Designing a minibinder against a Phytoactinopolyspora SsgA family protein

The target is an SsgA family sporulation and cell division regulator from Phytoactinopolyspora.

Target sequence: MERTMVSYPMTLQLLTTPTGARPLPAEFHYYPNDPLAVTILFDSRSEAPVRWVFARELLSDGLDRQAGLGDVSICPVEDEHGLPSIQIQLSSPDGDAFIVAPAEEVEEFLARTWRAVPPGTESSRLNIDLALDALLNGA

Starting binder: SSGGRLKIKKIEVEKIDDDNYIIHIYLEDGIRLEVPINIKDPSTTRFDDFPIPLSQEDRELIARIMILVVFLLRELRQ

Co-folded model of the target and the binder:
């Protein structure tokens, strides 16, 4: 069976100061055999991309309201041009990073993931025993 | 530090009330991490109170555990 991951390249804005930002190339990934999660590869064209895993539901909730889980918080904002966006706040011991993504592109990525695995059907793709094994054994 | 991936022995979930749970993550070295979650508002969970420093890989692993546990608990709603 073909198992097609969803891959969506996107240019984000990394907030550097209260008024400053720089473009941050990223890739959004979704794997139908890992249906609860999305992966964002930040700084995707660099030698050291940074990978973060989010709940798919967190990403979609963050389009409408503040939502979070653990060290990730997402909320709707407007970008520097007044266009709808989301702000992704990543927390770490070294401090917080604030990243802005265009809402229209996030919505398109999510729509592609929903065509692959419709919301509410994730359990039909999820092998609970295998998911627990992968989490407990790593790699 | 350079090879620091958490070595998890087992995971247990403790119910506090209908919305609030604690994930107990038992490490092979005897350390137990507690991750309090509210399944209606998981944004209240924070990773900054653990007794050990966490690498980015460790934080990702805990995030994936939380994602799975929240999903399972919501599926079992009572």
């Amino acid at each position: 069976m073909e198992r097609t991951m969803v891959s969506y390249p996107m240019t984000l804005q990394l907030l550097t100061t209260p008024t400053g930002a720089r473009p941050l190339p990223a890739e959004f990934h979704y794997y139908p055999n890992d249906p609860l999660a999305v992966t964002i590869l930040f700084d995707s064209r660099s030698e050291a991309p940074v990978r973060w895993v989010f709940a798919r539901e967190l990403l979609s909730d963050g389009l409408d309201r503040q939502a979070g889980l653990g060290d990730v918080s997402i909320c709707p904002v407007e970008d520097e041009h007044g266009l709808p966006s989301i702000q992704i706040q990543l927390s770490s011991p070294d401090g917080d990073a604030f990243i802005v993504a265009p809402a229209e592109e996030v919505e398109e990525f999510l729509a592609r993931t929903w065509r692959a695995v419709p919301p509410g059907t994730e359990s039909s793709r999820l092998n609970i025993d295998l998911a627990l094994d992968a989490l407990l054994n790593g790699a | 530090s350079s090879g620091g991936r958490l070595k998890i022995k087992k995971i247990e979930v403790e119910k506090i009330d209908d919305d609030n749970y604690i994930i107990h993550i038992y490490l092979e070295d005897g350390i137990r991490l507690e991750v309090p979650i509210n399944i209606k508002d998981p944004s209240t969970t924070r990773f900054d109170d653990f007794p050990i420093p966490l690498s980015q890989e460790d934080r990702e692993l805990i995030a994936r555990i939380m994602i799975l546990v929240v999903f399972l608990l919501r599926e079992l709603r009572q």

None of these binders has been made or tested, so every structure and every effect on binding is a prediction.

The first variant is I8V/R59M/L61Y. In the starting binder, loop residue Ile8 rests on the target's Leu136, while helix residues Arg59 and Leu61 meet its Asp71 (through a salt bridge) and Leu135. By the model, the variant is far less likely to bind, and it has no reliable pose. Losing the charge pair or reshaping either hydrophobic contact could be responsible.

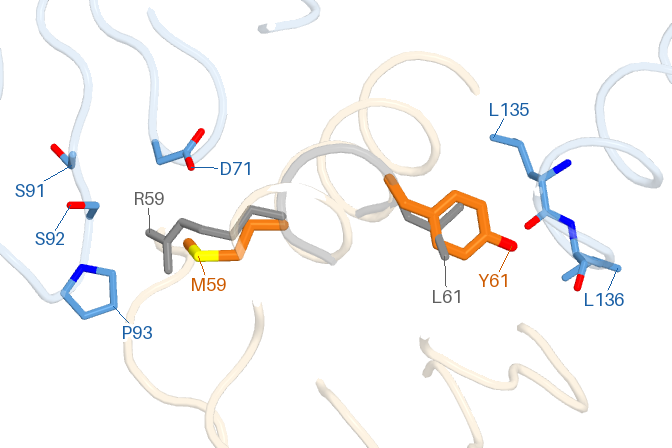
L61Y and R59M laid onto the earlier pose near target Asp71, Leu135 and Leu136, with old side chains gray, new ones orange and target residues blue. Dashes in these pictures mark polar contacts in a single prediction; the discussion ignores those that don't recur across predictions.

R59K/R64F/L68F alters three residues of the binder's helix. Arg59 pairs with target Asp71, Arg64 pairs with Asp34 and lies against Val53 and Leu135, and Leu68 contacts Leu132. Predicted binding becomes far less likely. The model cannot place the binder with confidence, perhaps because phenylalanine at 64 cannot form the salt bridge, though the other mutations may contribute.

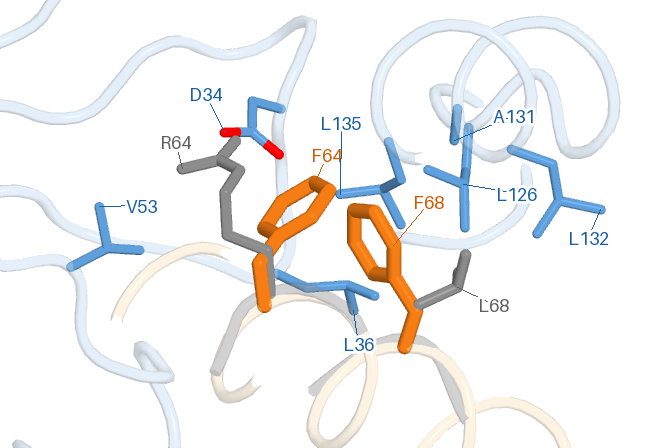
R64F and L68F laid onto the earlier pose near target Asp34, Val53, Leu132 and Leu135.

T45A trims a binder loop residue that only grazes target Gly70. The modelled chance of binding is about the same, so the starting design stays. Ala45 makes a backbone hydrogen bond with Gly70, while binder Arg59 stops packing against Asp71. The threonine side chain seems dispensable here.

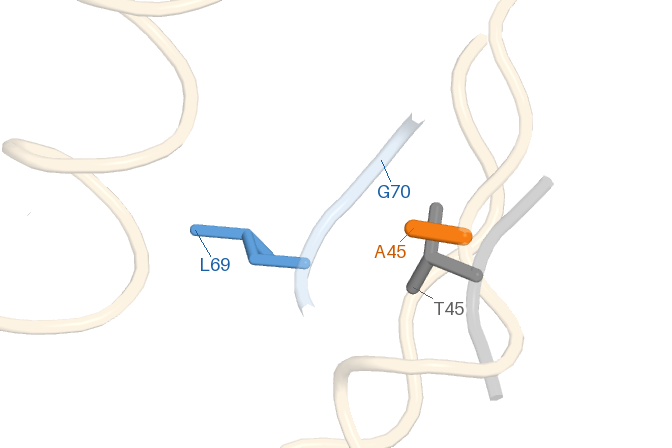
T45A beside target Leu69 and Gly70.

In L61M/I65E/M66R, the binder's Leu61 and Ile65 start out against target Leu135, and its Met66 against Leu69 and Gly70. The model finds this variant far less likely to bind and gives no dependable pose. Placing charges against nonpolar surface is a plausible cause.

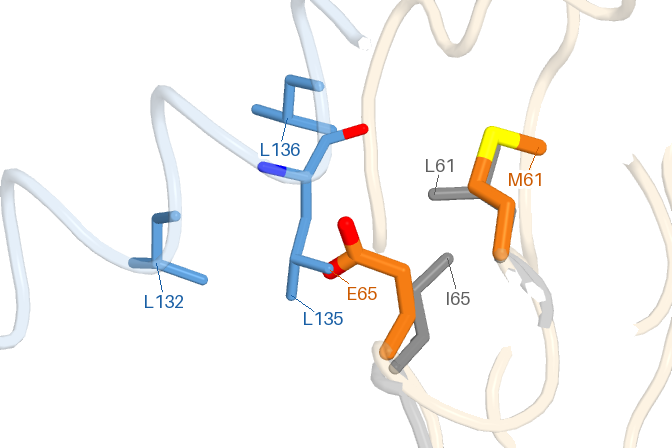
I65E and L61M laid onto the earlier pose near target Leu132, Leu135 and Leu136.

R64F on its own replaces the binder arginine that pairs with target Asp34. Binding is far less likely in the prediction, again without a trustworthy pose. This mutation is enough to account for the loss in R59K/R64F/L68F, and it suggests that packing on target Val53 and Leu135 cannot substitute for the salt bridge.

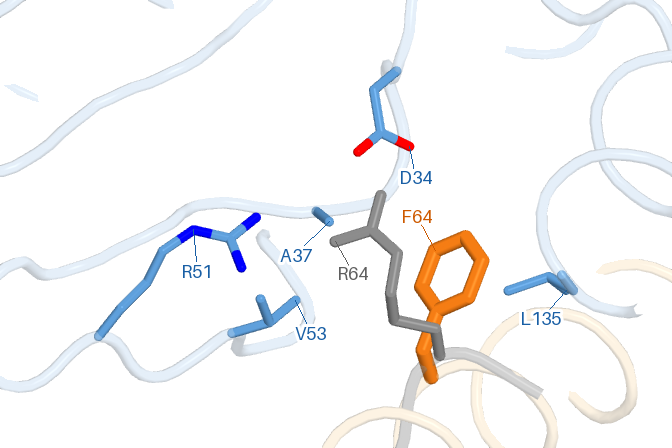
R64F laid onto the earlier pose near target Asp34, Arg51 and Val53.

I8M/I67V/F71M changes three hydrophobic binder residues. Ile8 touches target Leu136, Ile67 touches Leu36 and Ala55, and Phe71 touches Leu36, Ser123 and Leu126. The result is far less likely to bind, by the model, and its placement is uncertain. A shorter side chain at 67 and a missing ring at 71 may leave the surface around target Leu36 poorly covered.

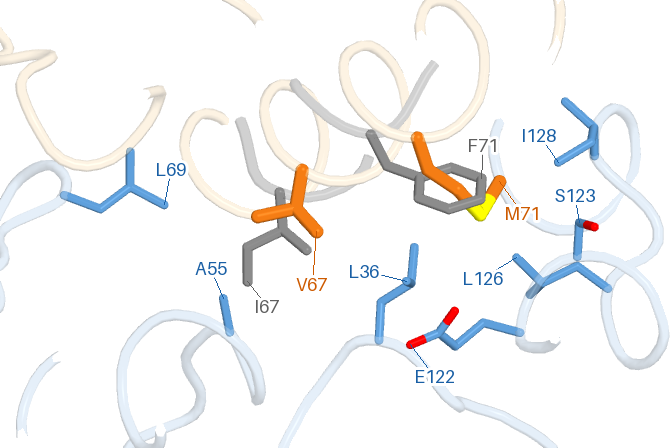
F71M and I67V near target Leu36, Ala55, Ser123 and Leu126.

D41R reverses the charge of a binder loop residue with no consistent target contact. The model makes this variant far more likely to bind, and it becomes the best design so far. The pose shifts, and Arg41 lies against target Leu69. Binder Pro42 now packs on Glu57 and Leu58 and makes a backbone hydrogen bond with Leu69, while binder Ser43 leaves Gly68. Removing a negative charge near an acidic stretch of the target may help the loop settle.

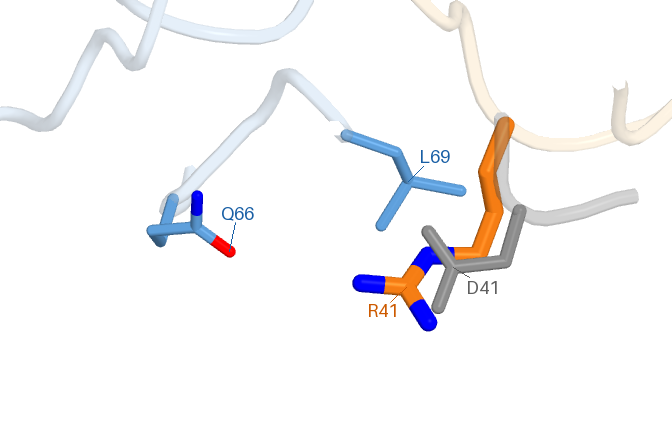
D41R beside target Gln66 and Leu69.

T45A/D48S/E75K is built on that design. Binder Thr45 now hydrogen bonds to target Asp71, both backbone to backbone and through a further bond, while Asp48 in the loop and Glu75 in the helix have no lasting contacts. This variant is more likely to bind, by the model, and is carried forward as the best design so far. Ala45 keeps the backbone bond, Ser48 stays free and Lys75 brushes target Ser123. Binder Ser43 gains hydrogen bonds to the backbone of Leu69 and Gly70, and Arg46 to that of Leu69, although Ile8, Arg41 and Pro42 lose some packing. The added bonds and reduced negative charge may both help, but no single mutation can be credited.

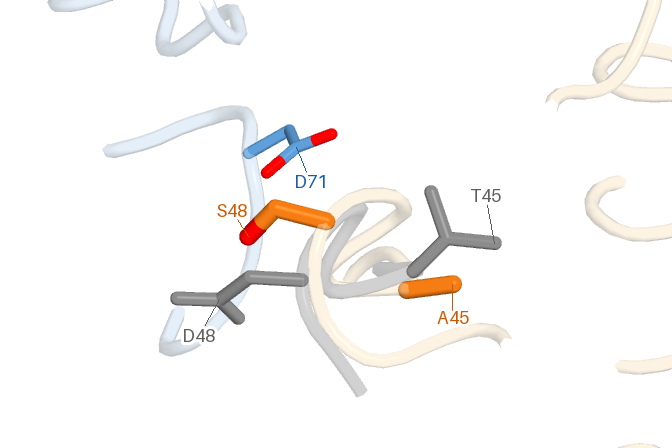
T45A and D48S with target Asp71.

R64I puts a branched hydrophobic residue in place of the binder's partner for target Asp34. The predicted likelihood of binding falls steeply, and no reliable pose emerges. As with phenylalanine, the lost salt bridge is the probable reason.

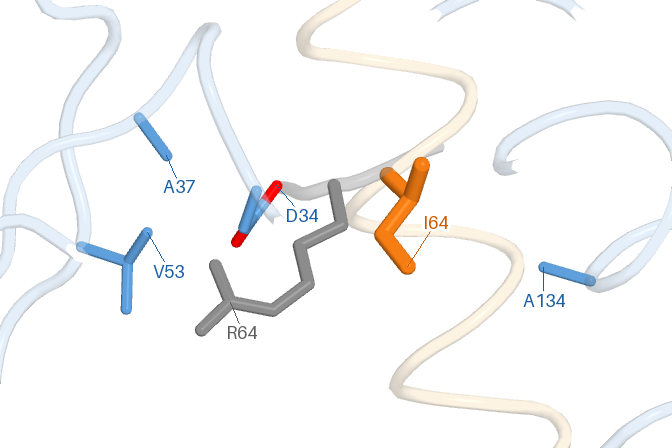
R64I near target Asp34, Ala37 and Val53.

T44V/R46Y/I67F touches both the binder's loop and its helix. Thr44 hydrogen bonds to the backbone of target Asp71 and Val72, Arg46 to that of Leu69, and Ile67 sits on Leu36, Phe54 and Ala55. By the model, binding is far less likely. In a shifted pose, Val44 lies on Leu69, Tyr46 only skims Asp71, and Phe67 extends to Ala37 and Val53. The wider hydrophobic contact apparently does not make up for the loop's lost hydrogen bonds.

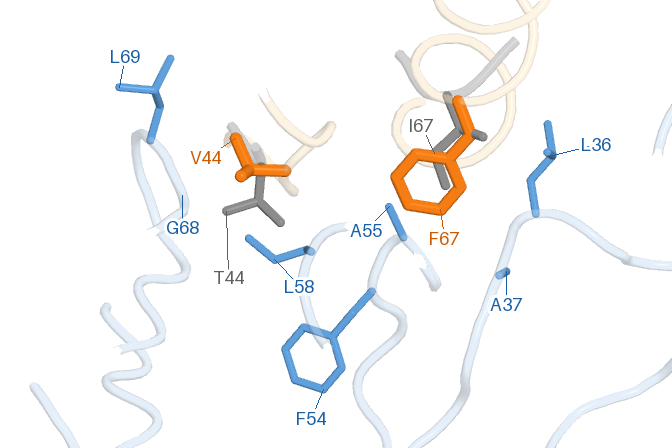
I67F and T44V near target Leu36, Phe54, Ala55 and Leu69.

P42G removes the binder proline that rests against target Glu57. The variant comes out far less likely to bind in the model. Gly42 makes only glancing contacts with Leu58, Gly68 and Leu69, binder Ser43 loses both its hydrogen bonds to the target backbone, and binder Phe71 leaves Ser123. Proline probably holds the loop in a shape that flexible glycine cannot maintain.

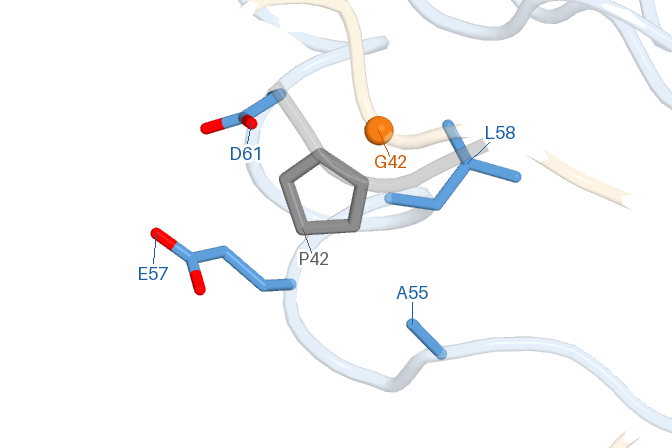
P42G near target Glu57, Leu58 and Asp61.

I11L/P42F/I67F changes binder Ile11, a strand residue lightly touching target Leu136, along with Pro42 on Glu57 and Ile67 on Leu36, Phe54 and Ala55. The model rates it far less likely to bind. Leu11 meets Leu135, Phe42 meets Ala55 and Glu57, and Phe67 adds Ala37, so the contacts do not explain the drop. Losing proline's rigidity or crowding the interface with rings are possible causes.

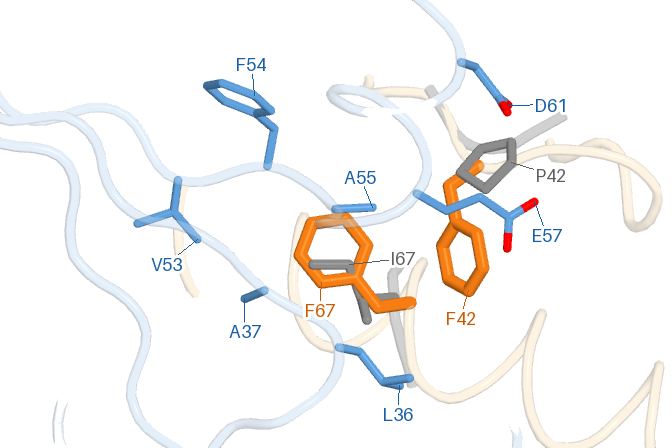
I67F and P42F near target Leu36, Ala37, Ala55 and Glu57.

I11L alone changes just the binder's light contact with target Leu136. Binding is predicted to be about as likely as before, and the mutation is not kept. Leu11 packs on Leu136, and binder Leu72 on Ile128. This tolerance points to the phenylalanines as the trouble in the previous variant.

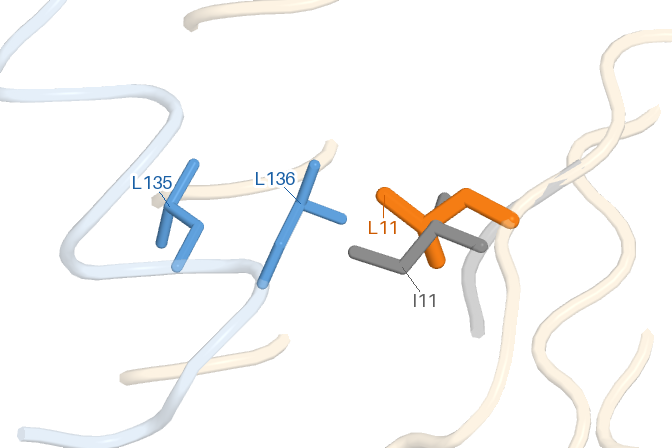
I11L beside target Leu135 and Leu136.

R46M/E60Y/R64W replaces three charged binder residues. Arg46 bonds to the backbone of target Leu69, Glu60 pairs with Arg51 and touches Val53, and Arg64 pairs with Asp34. The modelled chance of binding drops sharply. Tyr60 and Trp64 lie against the same partners without salt bridges, Met46 hardly reaches the target, and binder Ser43 loses its hydrogen bonds. Aromatic packing seems a poor replacement for these charge pairs.

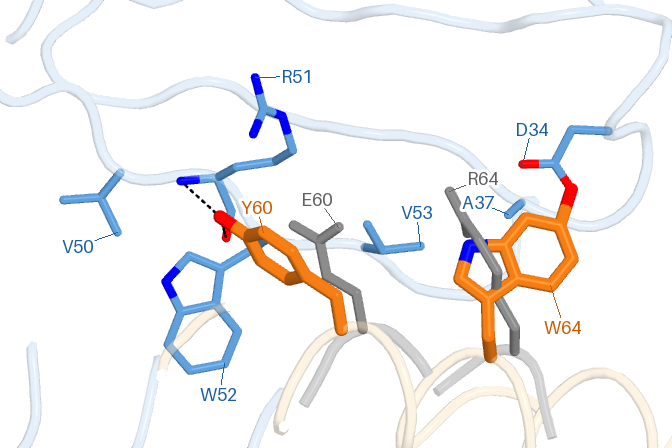
R64W and E60Y near target Asp34, Arg51 and Val53.

E60D shortens the binder acid that meets target Arg51 and Val53. The model sees little difference in the likelihood of binding, and Glu60 stays. Asp60 preserves both contacts, and binder Gln56 gains a hydrogen bond to Arg51's backbone. Either length of acid appears to serve.

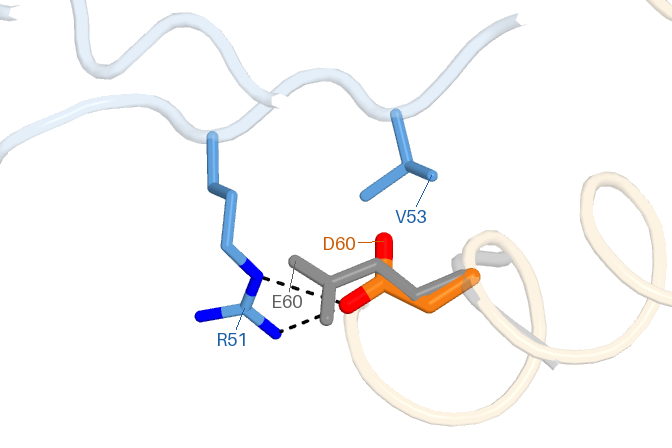
E60D with target Arg51 and Val53.

K9A/R46H/L61K involves binder Lys9 and Leu61, neither in regular contact in this pose, and Arg46, which bonds to target Leu69's backbone. By the model, it is about equally likely to bind, and it is not adopted. His46 keeps that bond, packs on Gly70 and adds a hydrogen bond to Asp71. Ala9 stays clear and Lys61 grazes Leu135 and Gly138. Histidine seems able to fill arginine's role here.

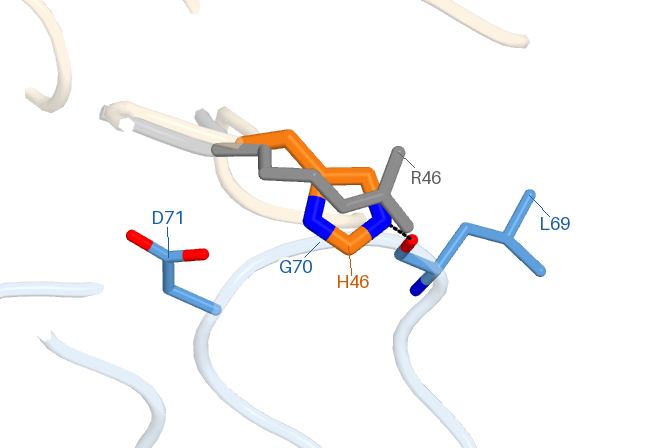
R46H beside target Leu69, Gly70 and Asp71.

K40L/R64D/R74Q removes three positive charges from the binder. Lys40 skims target Glu57, Arg64 pairs with Asp34, and Arg74 pairs with Glu57. This variant is far less likely to bind, according to the model. Leu40 and Gln74 make no steady contact, Asp64 sits close to the like charge of Asp34, and binder Ser43 loses its hydrogen bonds. Repulsion and the loss of both salt bridges probably combine.

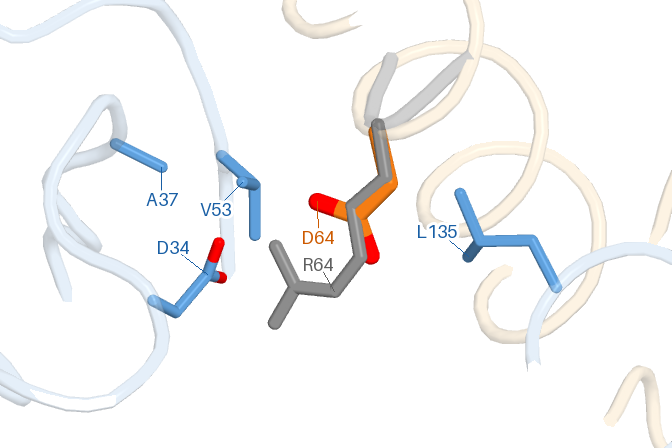
R64D near target Asp34, Val53 and Leu135.

R41D/S43G/L72A restores the binder's original Asp41 and shrinks two other residues. Arg41 by now bonds to the backbone of target Gln66, close to the like-charged Arg65. Binder Ser43 bonds to the backbone of Leu69 and Gly70, and Leu72 lightly touches Ile128. Binding becomes far less likely in the model. The pose moves, Asp41 loses contact, Gly43 bonds to Gly68 instead, and Ala72 still brushes Ile128. Binder Pro42 leaves Glu57 and Thr44 loses its hydrogen bonds, which suggests that the rearrangement brought by D41R is largely undone.

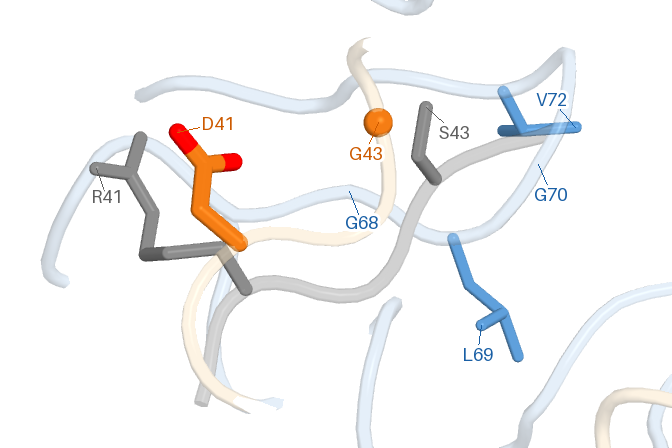
S43G and R41D, with the old binder laid onto the new pose, near target Gly68, Leu69, Gly70 and Val72.

Q56N shortens a binder helix residue that just reaches target Arg51. The predicted chance of binding hardly moves, and the mutation is not kept. Asn56 has no steady contact, so the original one probably contributes little.

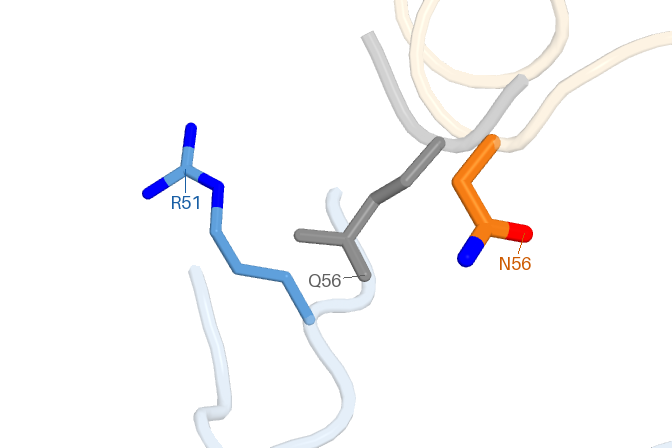
Q56N near target Arg51.

The best design overall is D41R/T45A/D48S/E75K. By the model, it is far more likely to bind than the starting design, and its interface is predicted with confidence.

Final binder: SSGGRLKIKKIEVEKIDDDNYIIHIYLEDGIRLEVPINIKRPSTARFSDFPIPLSQEDRELIARIMILVVFLLRKLRQ

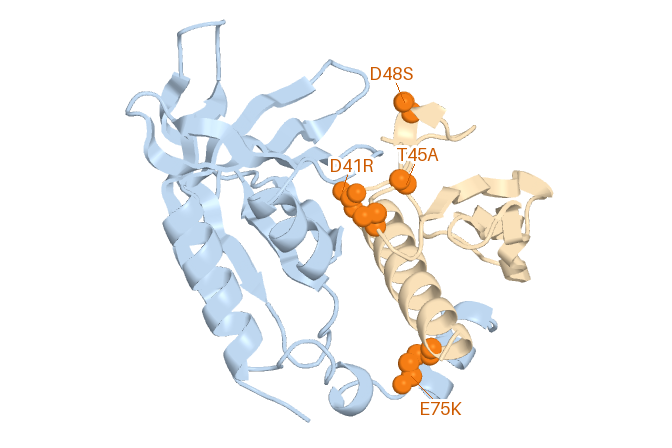
The final complex, with the target pale blue, the binder pale orange and side chains that differ from the start as orange spheres.

The predictions favor a binder whose loop at 41 to 47 hydrogen bonds along the target's Gln66 to Val72 stretch, mostly to its backbone. Single mutations support arginine over aspartate at binder position 41, and proline over glycine at 42. Combined variants suggest keeping the small hydroxyl side chains of Ser43 and Thr44, while 45 accepts alanine and 46 accepts histidine.

On the binder's helix, the clearest preference is for Arg64 opposite target Asp34, since every variant replacing it fares far worse. Glutamate or aspartate at 60 suits target Arg51, and Arg74 pairs with Glu57. Hydrophobic Ile65 and Leu68 cover target Leu135, and Ile67 and Phe71 cover the patch around Leu36, though these positions and 74 are only changed in combinations. The predictions argue against trading salt bridges for hydrophobic bulk or loosening the loop with glycine and, less firmly, against charges at 65 and 66 or resizing Ile67.